# A nanobody against TsaE, swap by swap

A tryptophan lies on a strand of the target, the tRNA threonylcarbamoyladenosine biosynthesis protein TsaE from Pseudomonadota, offering a broad ring for a binder to lean against. Nearby are a proline, a glutamate and an acidic stretch of loop and helix. Every structure and outcome here comes from computational prediction, and none from an experiment.

Target sequence: MIVESTPDPVVVQAIVWQTEADTRAFARRLAAHPALRNAFIELHGELGAGKTTFVRHLLHALGVHGRIKSPTYAVVEPHEVADLHIWHFDFYRFDDPREWEDAGFRDIFASPGLKLAEWPEKATQYIPRADLAIKIEAMLDESRQVSLSAQTPLGRELLA

Starting nanobody: EVQLVESGGGVVQPGGSLRLSCAASGSTISGALMAWYRQAPGKQRELVALITDGGNTYSADSVKGRFTISRVNAKDTVYLQMNSLRPEDTALYYCYMLKLVDGRLRSYWGQGTLVTVSS

Structure prediction before any mutation:
Amino acid sequence: MIVESTPDPVVVQAIVWQTEADTRAFARRLAAHPALRNAFIELHGELGAGKTTFVRHLLHALGVHGRIKSPTYAVVEPHEVADLHIWHFDFYRFDDPREWEDAGFRDIFASPGLKLAEWPEKATQYIPRADLAIKIEAMLDESRQVSLSAQTPLGRELLA
Amino acid sequence: EVQLVESGGGVVQPGGSLRLSCAASGSTISGALMAWYRQAPGKQRELVALITDGGNTYSADSVKGRFTISRVNAKDTVYLQMNSLRPEDTALYYCYMLKLVDGRLRSYWGQGTLVTVSS
């Protein structure tokens, strides 16, 4: 057996969202991409950085109706549009690995559909590698510095 | 002492209907994620349906359109309405609650209620 150890390239881009309209435009661009429908996206940033705002715009662009809020206390919020399953996670309150196994989240991540995770660092040892990691930093002028790291071929496709 | 007690299981013919109930005691279900899982003989436990406190739901593709999860927080009760039952739905059905308790997420499981769909 021959084992090939070749690191996959990670593509990193930096962009700025000057206003929430820029956040919405970026979300709409992602929503239009067919590869999104089976992607896993991680969202990093402090409280108030804009993670949930981005998720709201993305879900609205995909056709999810109604109010979108982070499922901080429930850990997960499912959404469905046509045949697309969307799983919005917030791991902020997650601190016990037994809850991961009991809740069956591993099976959700293995299933088809879009997975969005806020506070993924709280579940690092359990969640799979994200296709795209988005880090959002709020600036004093209320703009957002955004780092995009594509960690898989699917993630690189989303940024192309 | 949080307890989840399932009821409503039984034997039913294919095409029939059952409604499972899960009553929580020692805790409210308000604020919690509630779900139904099932385990058929020789198979792994699988998620059947879940409902968030906000009322959003999910059903597994195998039961979609046939099973409906609902909740009544005032009664601390969650339901699974099962219609058009098939032999492959035969399983032990478990109620599950995920709730923040004293700053920590806690999982709670019921003991299960048996559903048998026999021809």

Numbering is sequential along each chain, not an antibody scheme. Every swap is in the binder, and each variant is compared with the parent sequence, the best design up to that point.

## CDR3 and the acidic stretch

Predicted affinity after swapping valine 101 to isoleucine is unchanged. Neither side chain makes steady contact with the target from this CDR3 position, so the extra carbon has little to act on. The parent keeps valine.

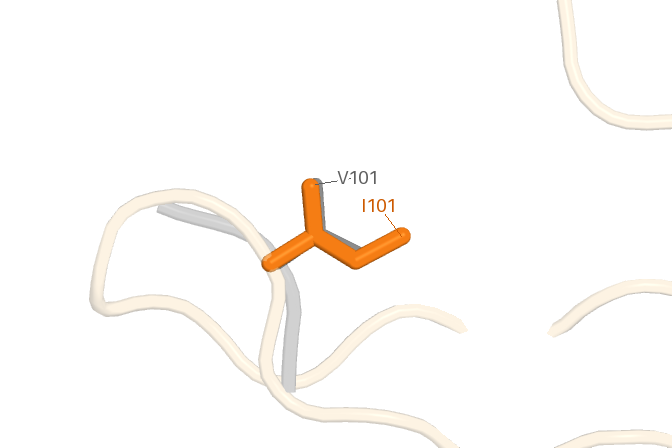
Valine 101 to isoleucine, with the old side chain gray and the new one orange; target residues, blue in these close-ups, are too distant to be drawn here. Throughout, dashed lines are the polar contacts of just the one model drawn; only those that persist from model to model count as bonds in the text.

Swapping tyrosine 96 to phenylalanine, arginine 104 to lysine and serine 107 to asparagine, all in CDR3, is predicted to be binding-neutral. Positions 96 and 107 lose their packing on the target's Asp102, while the binder's Leu47 and Leu98 gain contact with the target's Ile108 and Phe105, respectively. Position 104 stays peripheral. Gains and losses may cancel, and the parent stands.

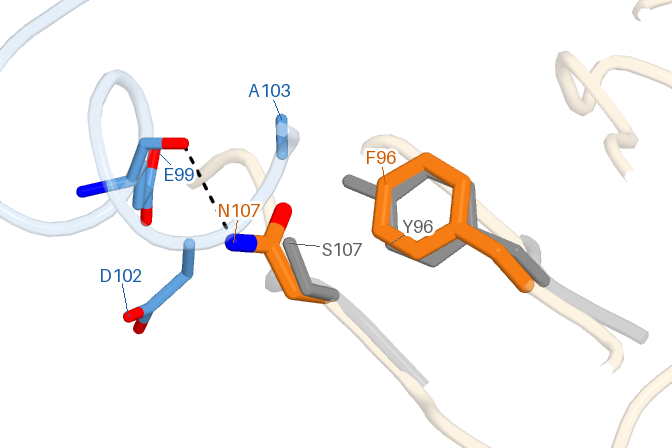
Serine 107 to asparagine and tyrosine 96 to phenylalanine, with the target's Glu99, Asp102 and Ala103.

## CDR2 and the strands

Carrying asparagine 56 to glutamate and serine 107 to asparagine, the modelled complex appears less stable than the parent's. No reliable pose emerges. The binder's Asn56 hydrogen-bonds to the target's Glu77, which a glutamate would probably repel. Since Asn107 is tolerated in the previous variant, position 56 is the likelier cause.

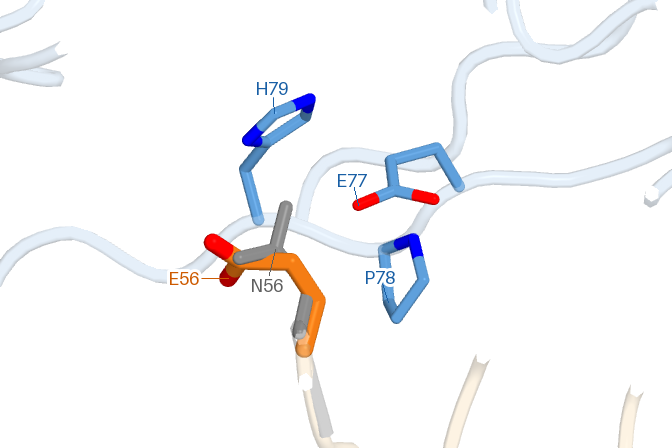
Asparagine 56 to glutamate, with the target's Glu77, Pro78 and His79.

In silico, swapping leucine 50 to asparagine and serine 59 to glutamate should lower affinity sharply. The binder can no longer be placed with confidence. Its Leu50 rests on the target's Pro78 and Trp87, a poor setting for a polar amide, while its Ser59 only grazes the target's His85. Either swap could contribute.

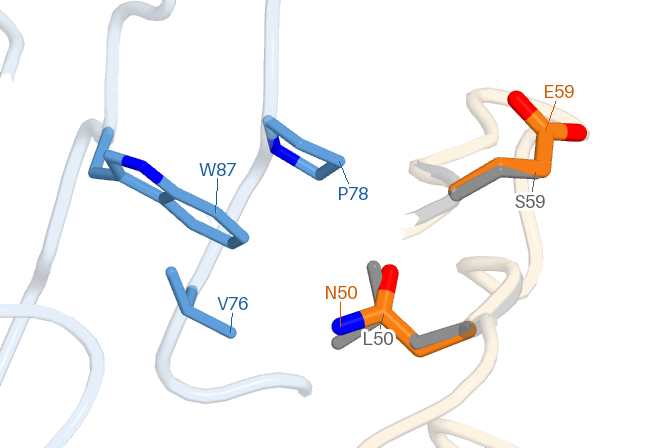
Leucine 50 to asparagine and serine 59 to glutamate, laid onto the parent's pose, with the target's Val76, Pro78 and Trp87.

Leucine 50 to phenylalanine, on its own, weakens predicted affinity. The pose is again uncertain. The ring is hydrophobic like leucine, so shape probably matters too beside the target's Pro78 and Trp87.

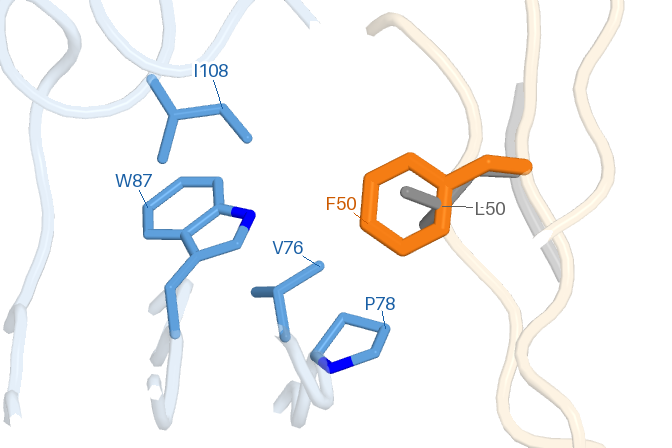
Leucine 50 to phenylalanine, with the target's Val76, Pro78, Trp87 and Ile108.

My read on tyrosine 58 to glycine, leucine 105 to tyrosine and arginine 106 to aspartate is a large predicted loss in affinity. No dependable pose remains. Glycine removes the ring covering the target's Pro78, His85 and Trp87, and aspartate brings negative charge near its Asp96 and Glu99. Tyrosine replaces a leucine lying on the target's Val75 and Phe94. The effects cannot be separated, and the starting design remains the parent.

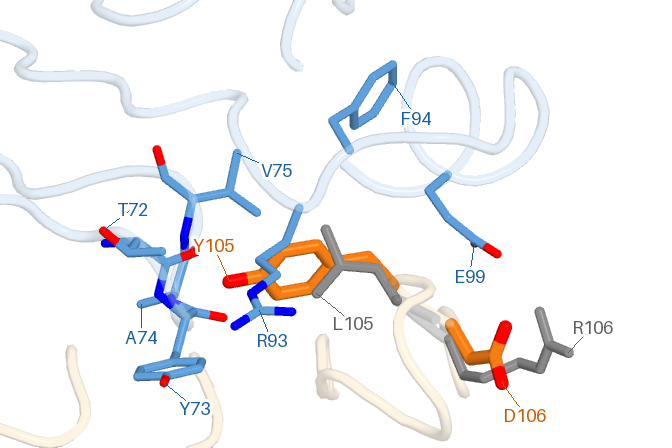
Leucine 105 to tyrosine and arginine 106 to aspartate, laid onto the parent's pose, with target residues including Val75, Phe94 and Glu99.

Computed affinity after threonine 52 to serine is improved. Serine keeps the hydrogen bond to the target's Glu77 but no longer packs against it. The binder's Leu33 now reaches the target's Val76, while its Leu50 slips off the target's Trp87. Losing the methyl group may let the surfaces settle differently. Ser52 is carried forward.

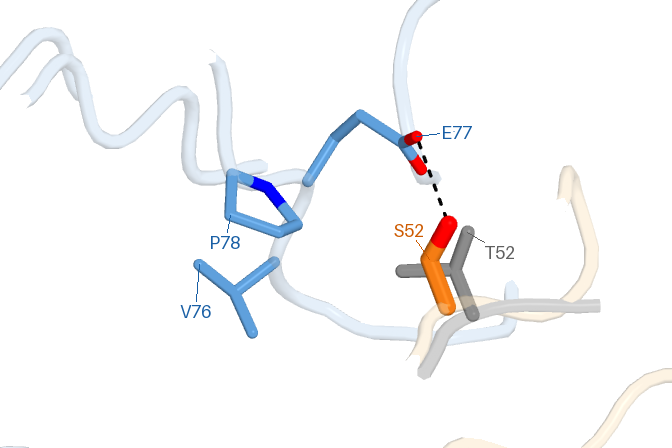
Threonine 52 to serine, with the target's Val76, Glu77 and Pro78.

On this new parent, leucine 50 to phenylalanine is a predicted loss for binding. The ring touches the target's Val76 and Trp87 as well as Pro78, but the binder's Leu105 loses the target's Phe94. Extra bulk here may cost packing elsewhere, so leucine stays.

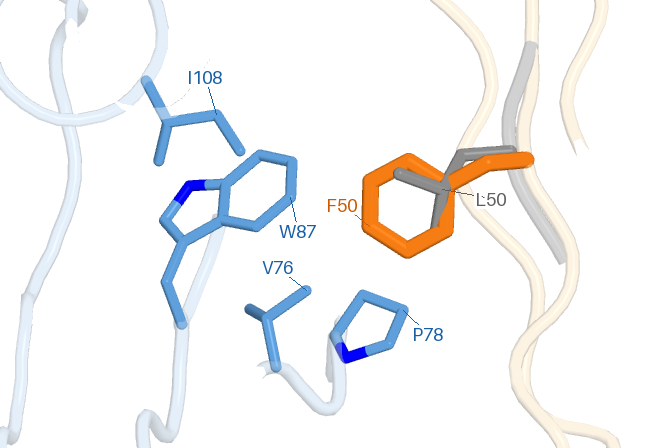
Leucine 50 to phenylalanine in the Ser52 design, with the target's Val76, Pro78, Trp87 and Ile108.

With threonine 57 to isoleucine, the modelled complex appears as stable as the parent's. Both side chains only brush the target's Pro78, so the added hydrophobic surface probably goes unused. The swap is not kept.

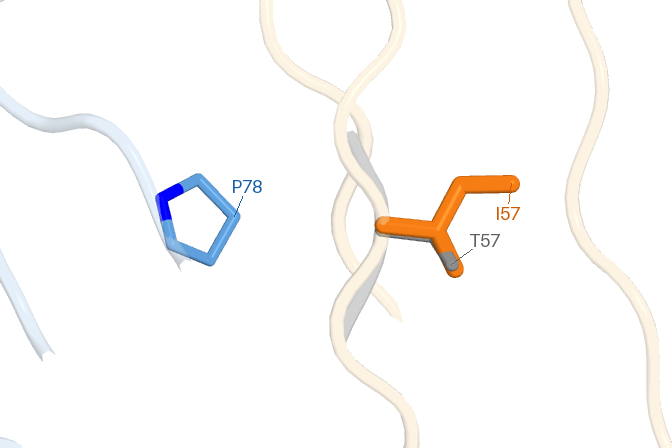
Threonine 57 to isoleucine, with the target's Pro78.

By computation, serine 52 to arginine with tyrosine 58 to valine should lower affinity greatly. The model finds no convincing arrangement. Arginine complements the charge of the target's Glu77 but may be too long for serine's place, and valine cannot span the target's His85 and Trp87 as tyrosine does. Neither swap is kept.

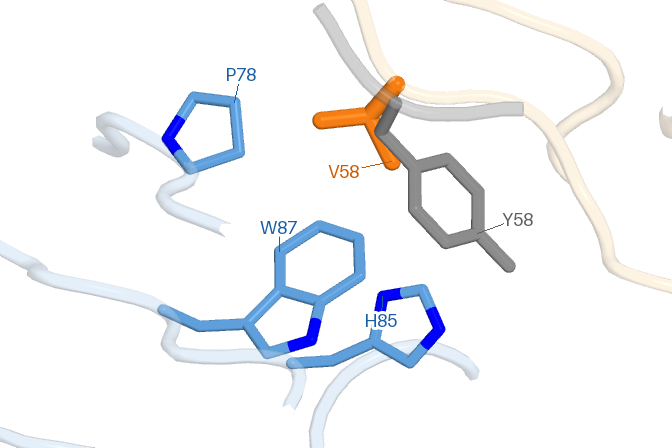
Tyrosine 58 to valine, with the target's Pro78, His85 and Trp87.

## Around the target's Tyr73 loop

Swapping threonine 57 to lysine, glycine 103 to arginine and leucine 105 to tyrosine improves predicted affinity. The binder's Lys57 and Arg103 hardly meet the target. Its Tyr105 keeps leucine's contacts with the target's Val75 and Phe94, adds packing on Tyr73 and Arg93, and hydrogen-bonds to the backbone of Thr72 and Tyr73. Its own backbone bonds to the target's Glu99.

Tyrosine is the plausible driver, though no variant isolates it, and its earlier failure may reflect the accompanying swaps. All three are carried forward.

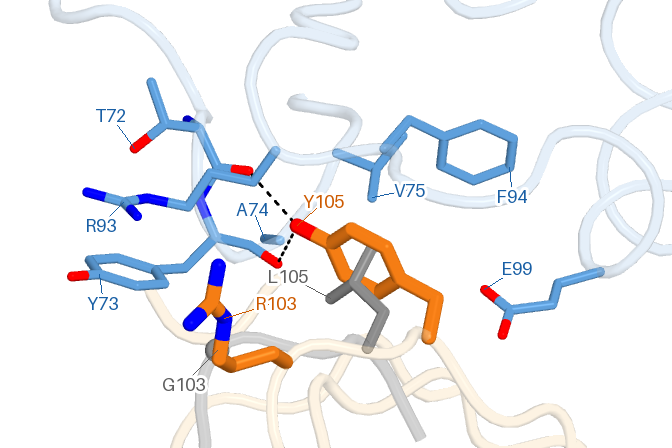
Leucine 105 to tyrosine and glycine 103 to arginine, with target residues including Thr72, Tyr73, Val75 and Phe94.

I read glycine 31 to valine with alanine 32 to leucine, both in CDR1, as a predicted gain in affinity. The binder's Val31 makes no lasting contact, but its Leu32 reaches the target's Tyr73, which alanine does not, while Tyr105 gives up packing on that residue. The binder's Leu47 also gains the target's Trp87. Better hydrophobic coverage may explain the result, and both swaps join the parent.

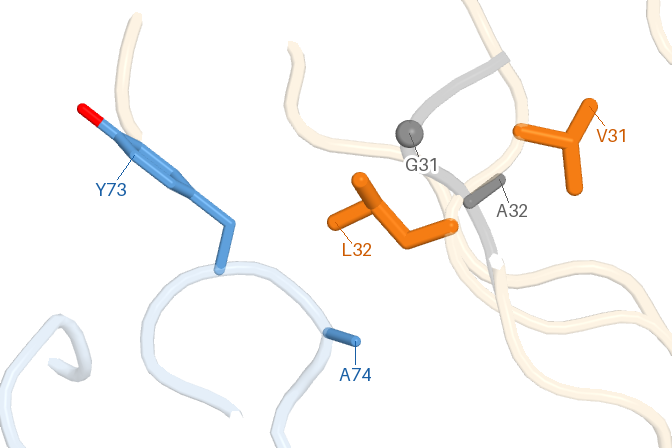
Alanine 32 to leucine and glycine 31 to valine, with the target's Tyr73 and Ala74.

Expected affinity after leucine 33 to phenylalanine, tyrosine 58 to proline and tyrosine 105 to phenylalanine is much reduced. No pose can be trusted. The variant adds bulk by the target's Val76, removes the ring on its Trp87, and deletes the hydroxyl that probably bonds to its Thr72 and Tyr73 backbone. Any of these could be responsible.

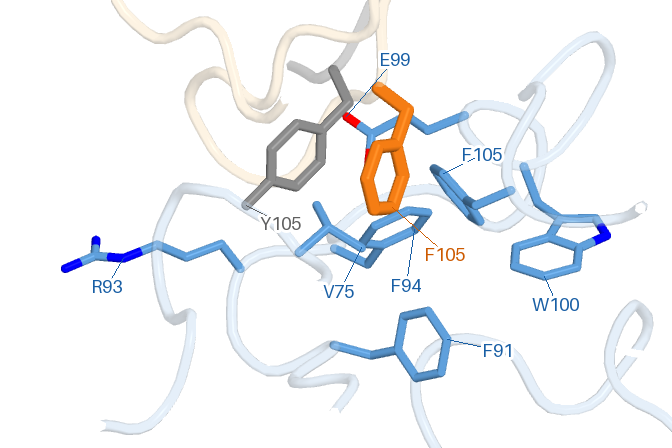
Tyrosine 105 to phenylalanine, laid onto the parent's pose, with target residues including Val75, Arg93 and Phe94.

Swapping serine 52 to aspartate, arginine 103 to lysine and tyrosine 105 to phenylalanine is a large predicted loss for binding. Placement is again unreliable. Lysine is a mild change at the rim, but aspartate would face the like charge of the target's Glu77, and position 105 again lacks its hydroxyl. The blame cannot be divided.

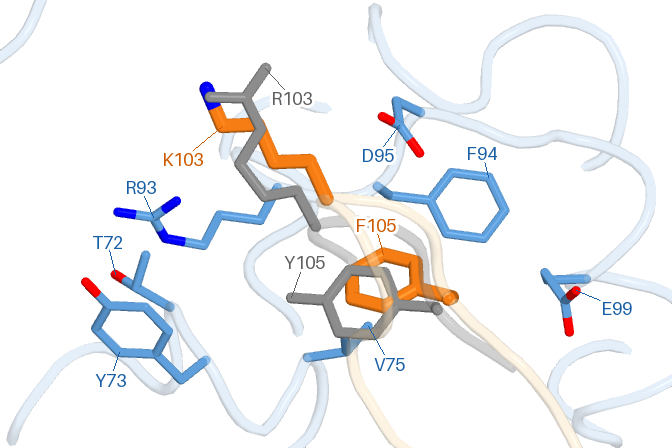
Tyrosine 105 to phenylalanine and arginine 103 to lysine, with target residues including Thr72, Tyr73 and Asp95.

Carrying leucine 50 to glycine, tyrosine 58 to asparagine and tyrosine 105 to methionine, the modelled complex appears less stable than the parent's. The binder adopts a different pose, with Gly50 out of contact, Asn58 skimming the target's Ala14, and Met105 on the target's His44 and Lys135. Too little may remain to hold it at the original site. The parent is unchanged.

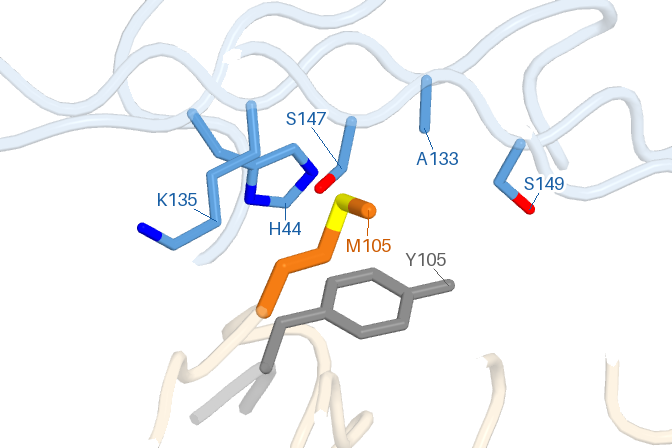
Tyrosine 105 to methionine, with the old binder laid onto the new pose and target residues including His44 and Lys135.

## The strands and the acidic stretch together

In silico, tyrosine 58 to tryptophan with arginine 104 to tyrosine should lower affinity. The binder's Trp58 keeps tyrosine's packing and adds a hydrogen bond to the target's His85, but its Leu47 loses the target's Trp87. At position 104, a salt bridge to the target's Asp96 becomes simple packing. These losses may outweigh the new bond, and both swaps are dropped.

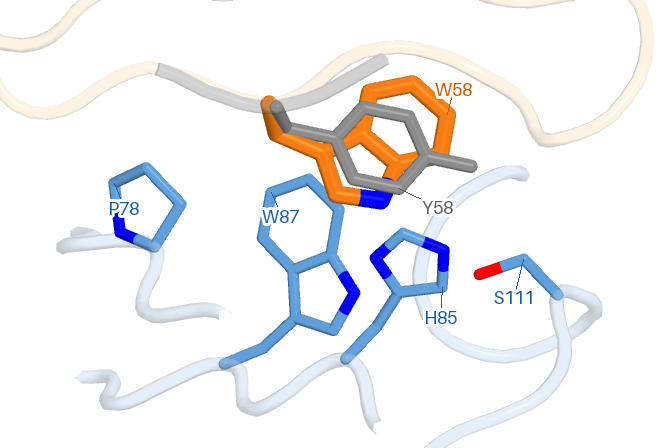
Tyrosine 58 to tryptophan, with the target's Pro78, His85, Trp87 and Ser111.

Swapping serine 30 to isoleucine, glycine 54 to serine and serine 107 to histidine improves predicted affinity. The binder's Ile30 has no steady partner, while its Ser54 adds a hydrogen bond to the target's Glu77. Ser107 by now makes only glancing contact, whereas histidine bonds to the backbone of the target's Glu99 and packs on its Asp102, Ala103 and Phe105. Either new interaction could help, and all three swaps are kept.

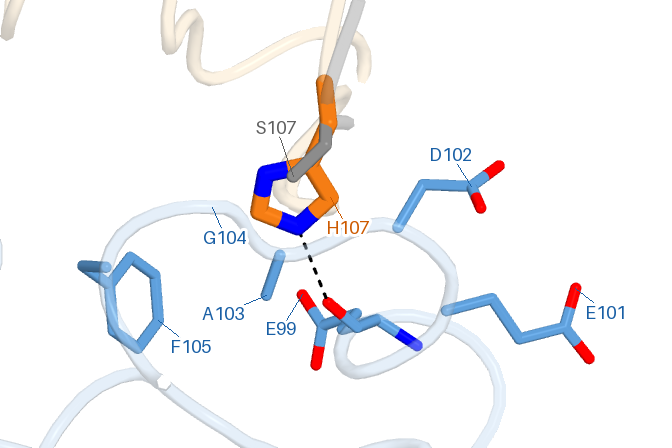
Serine 107 to histidine, with target residues including Glu99, Asp102, Ala103 and Phe105.

## What the target asks of a binder

This last variant is the best overall, with a confidently modelled interface and predicted binding far better than the starting design's.

Final nanobody: EVQLVESGGGVVQPGGSLRLSCAASGSTIIVLLMAWYRQAPGKQRELVALISDSGNKYSADSVKGRFTISRVNAKDTVYLQMNSLRPEDTALYYCYMLKLVDRRYRHYWGQGTLVTVSS

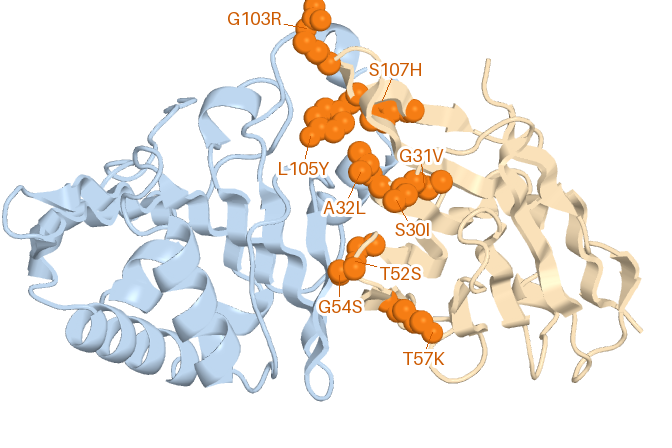
The final complex, with the target pale blue, the binder pale orange and side chains that differ from the start as orange spheres.

Over the target's Pro78, His85 and Trp87, the predictions favor leucine at binder position 50 and tyrosine at 58. Around the target's Glu77, they favor small, neutral hydrogen-bond donors: Ser52, Ser54 and Asn56. The binder's Leu32 and Tyr105 cover the target's Tyr73 region, with the tyrosine also bonding to backbone, while its Arg104 and His107 engage the acidic stretch. Many of these preferences are inferred from combined swaps.

The predictions argue against phenylalanine at binder position 50, where even added contacts do not help. Less directly, they disfavor new acids facing the target's Glu77, replacing the binder's Tyr58, and losing its Tyr105 hydroxyl. Isoleucine at the peripheral binder positions 57 and 101 offers no predicted benefit.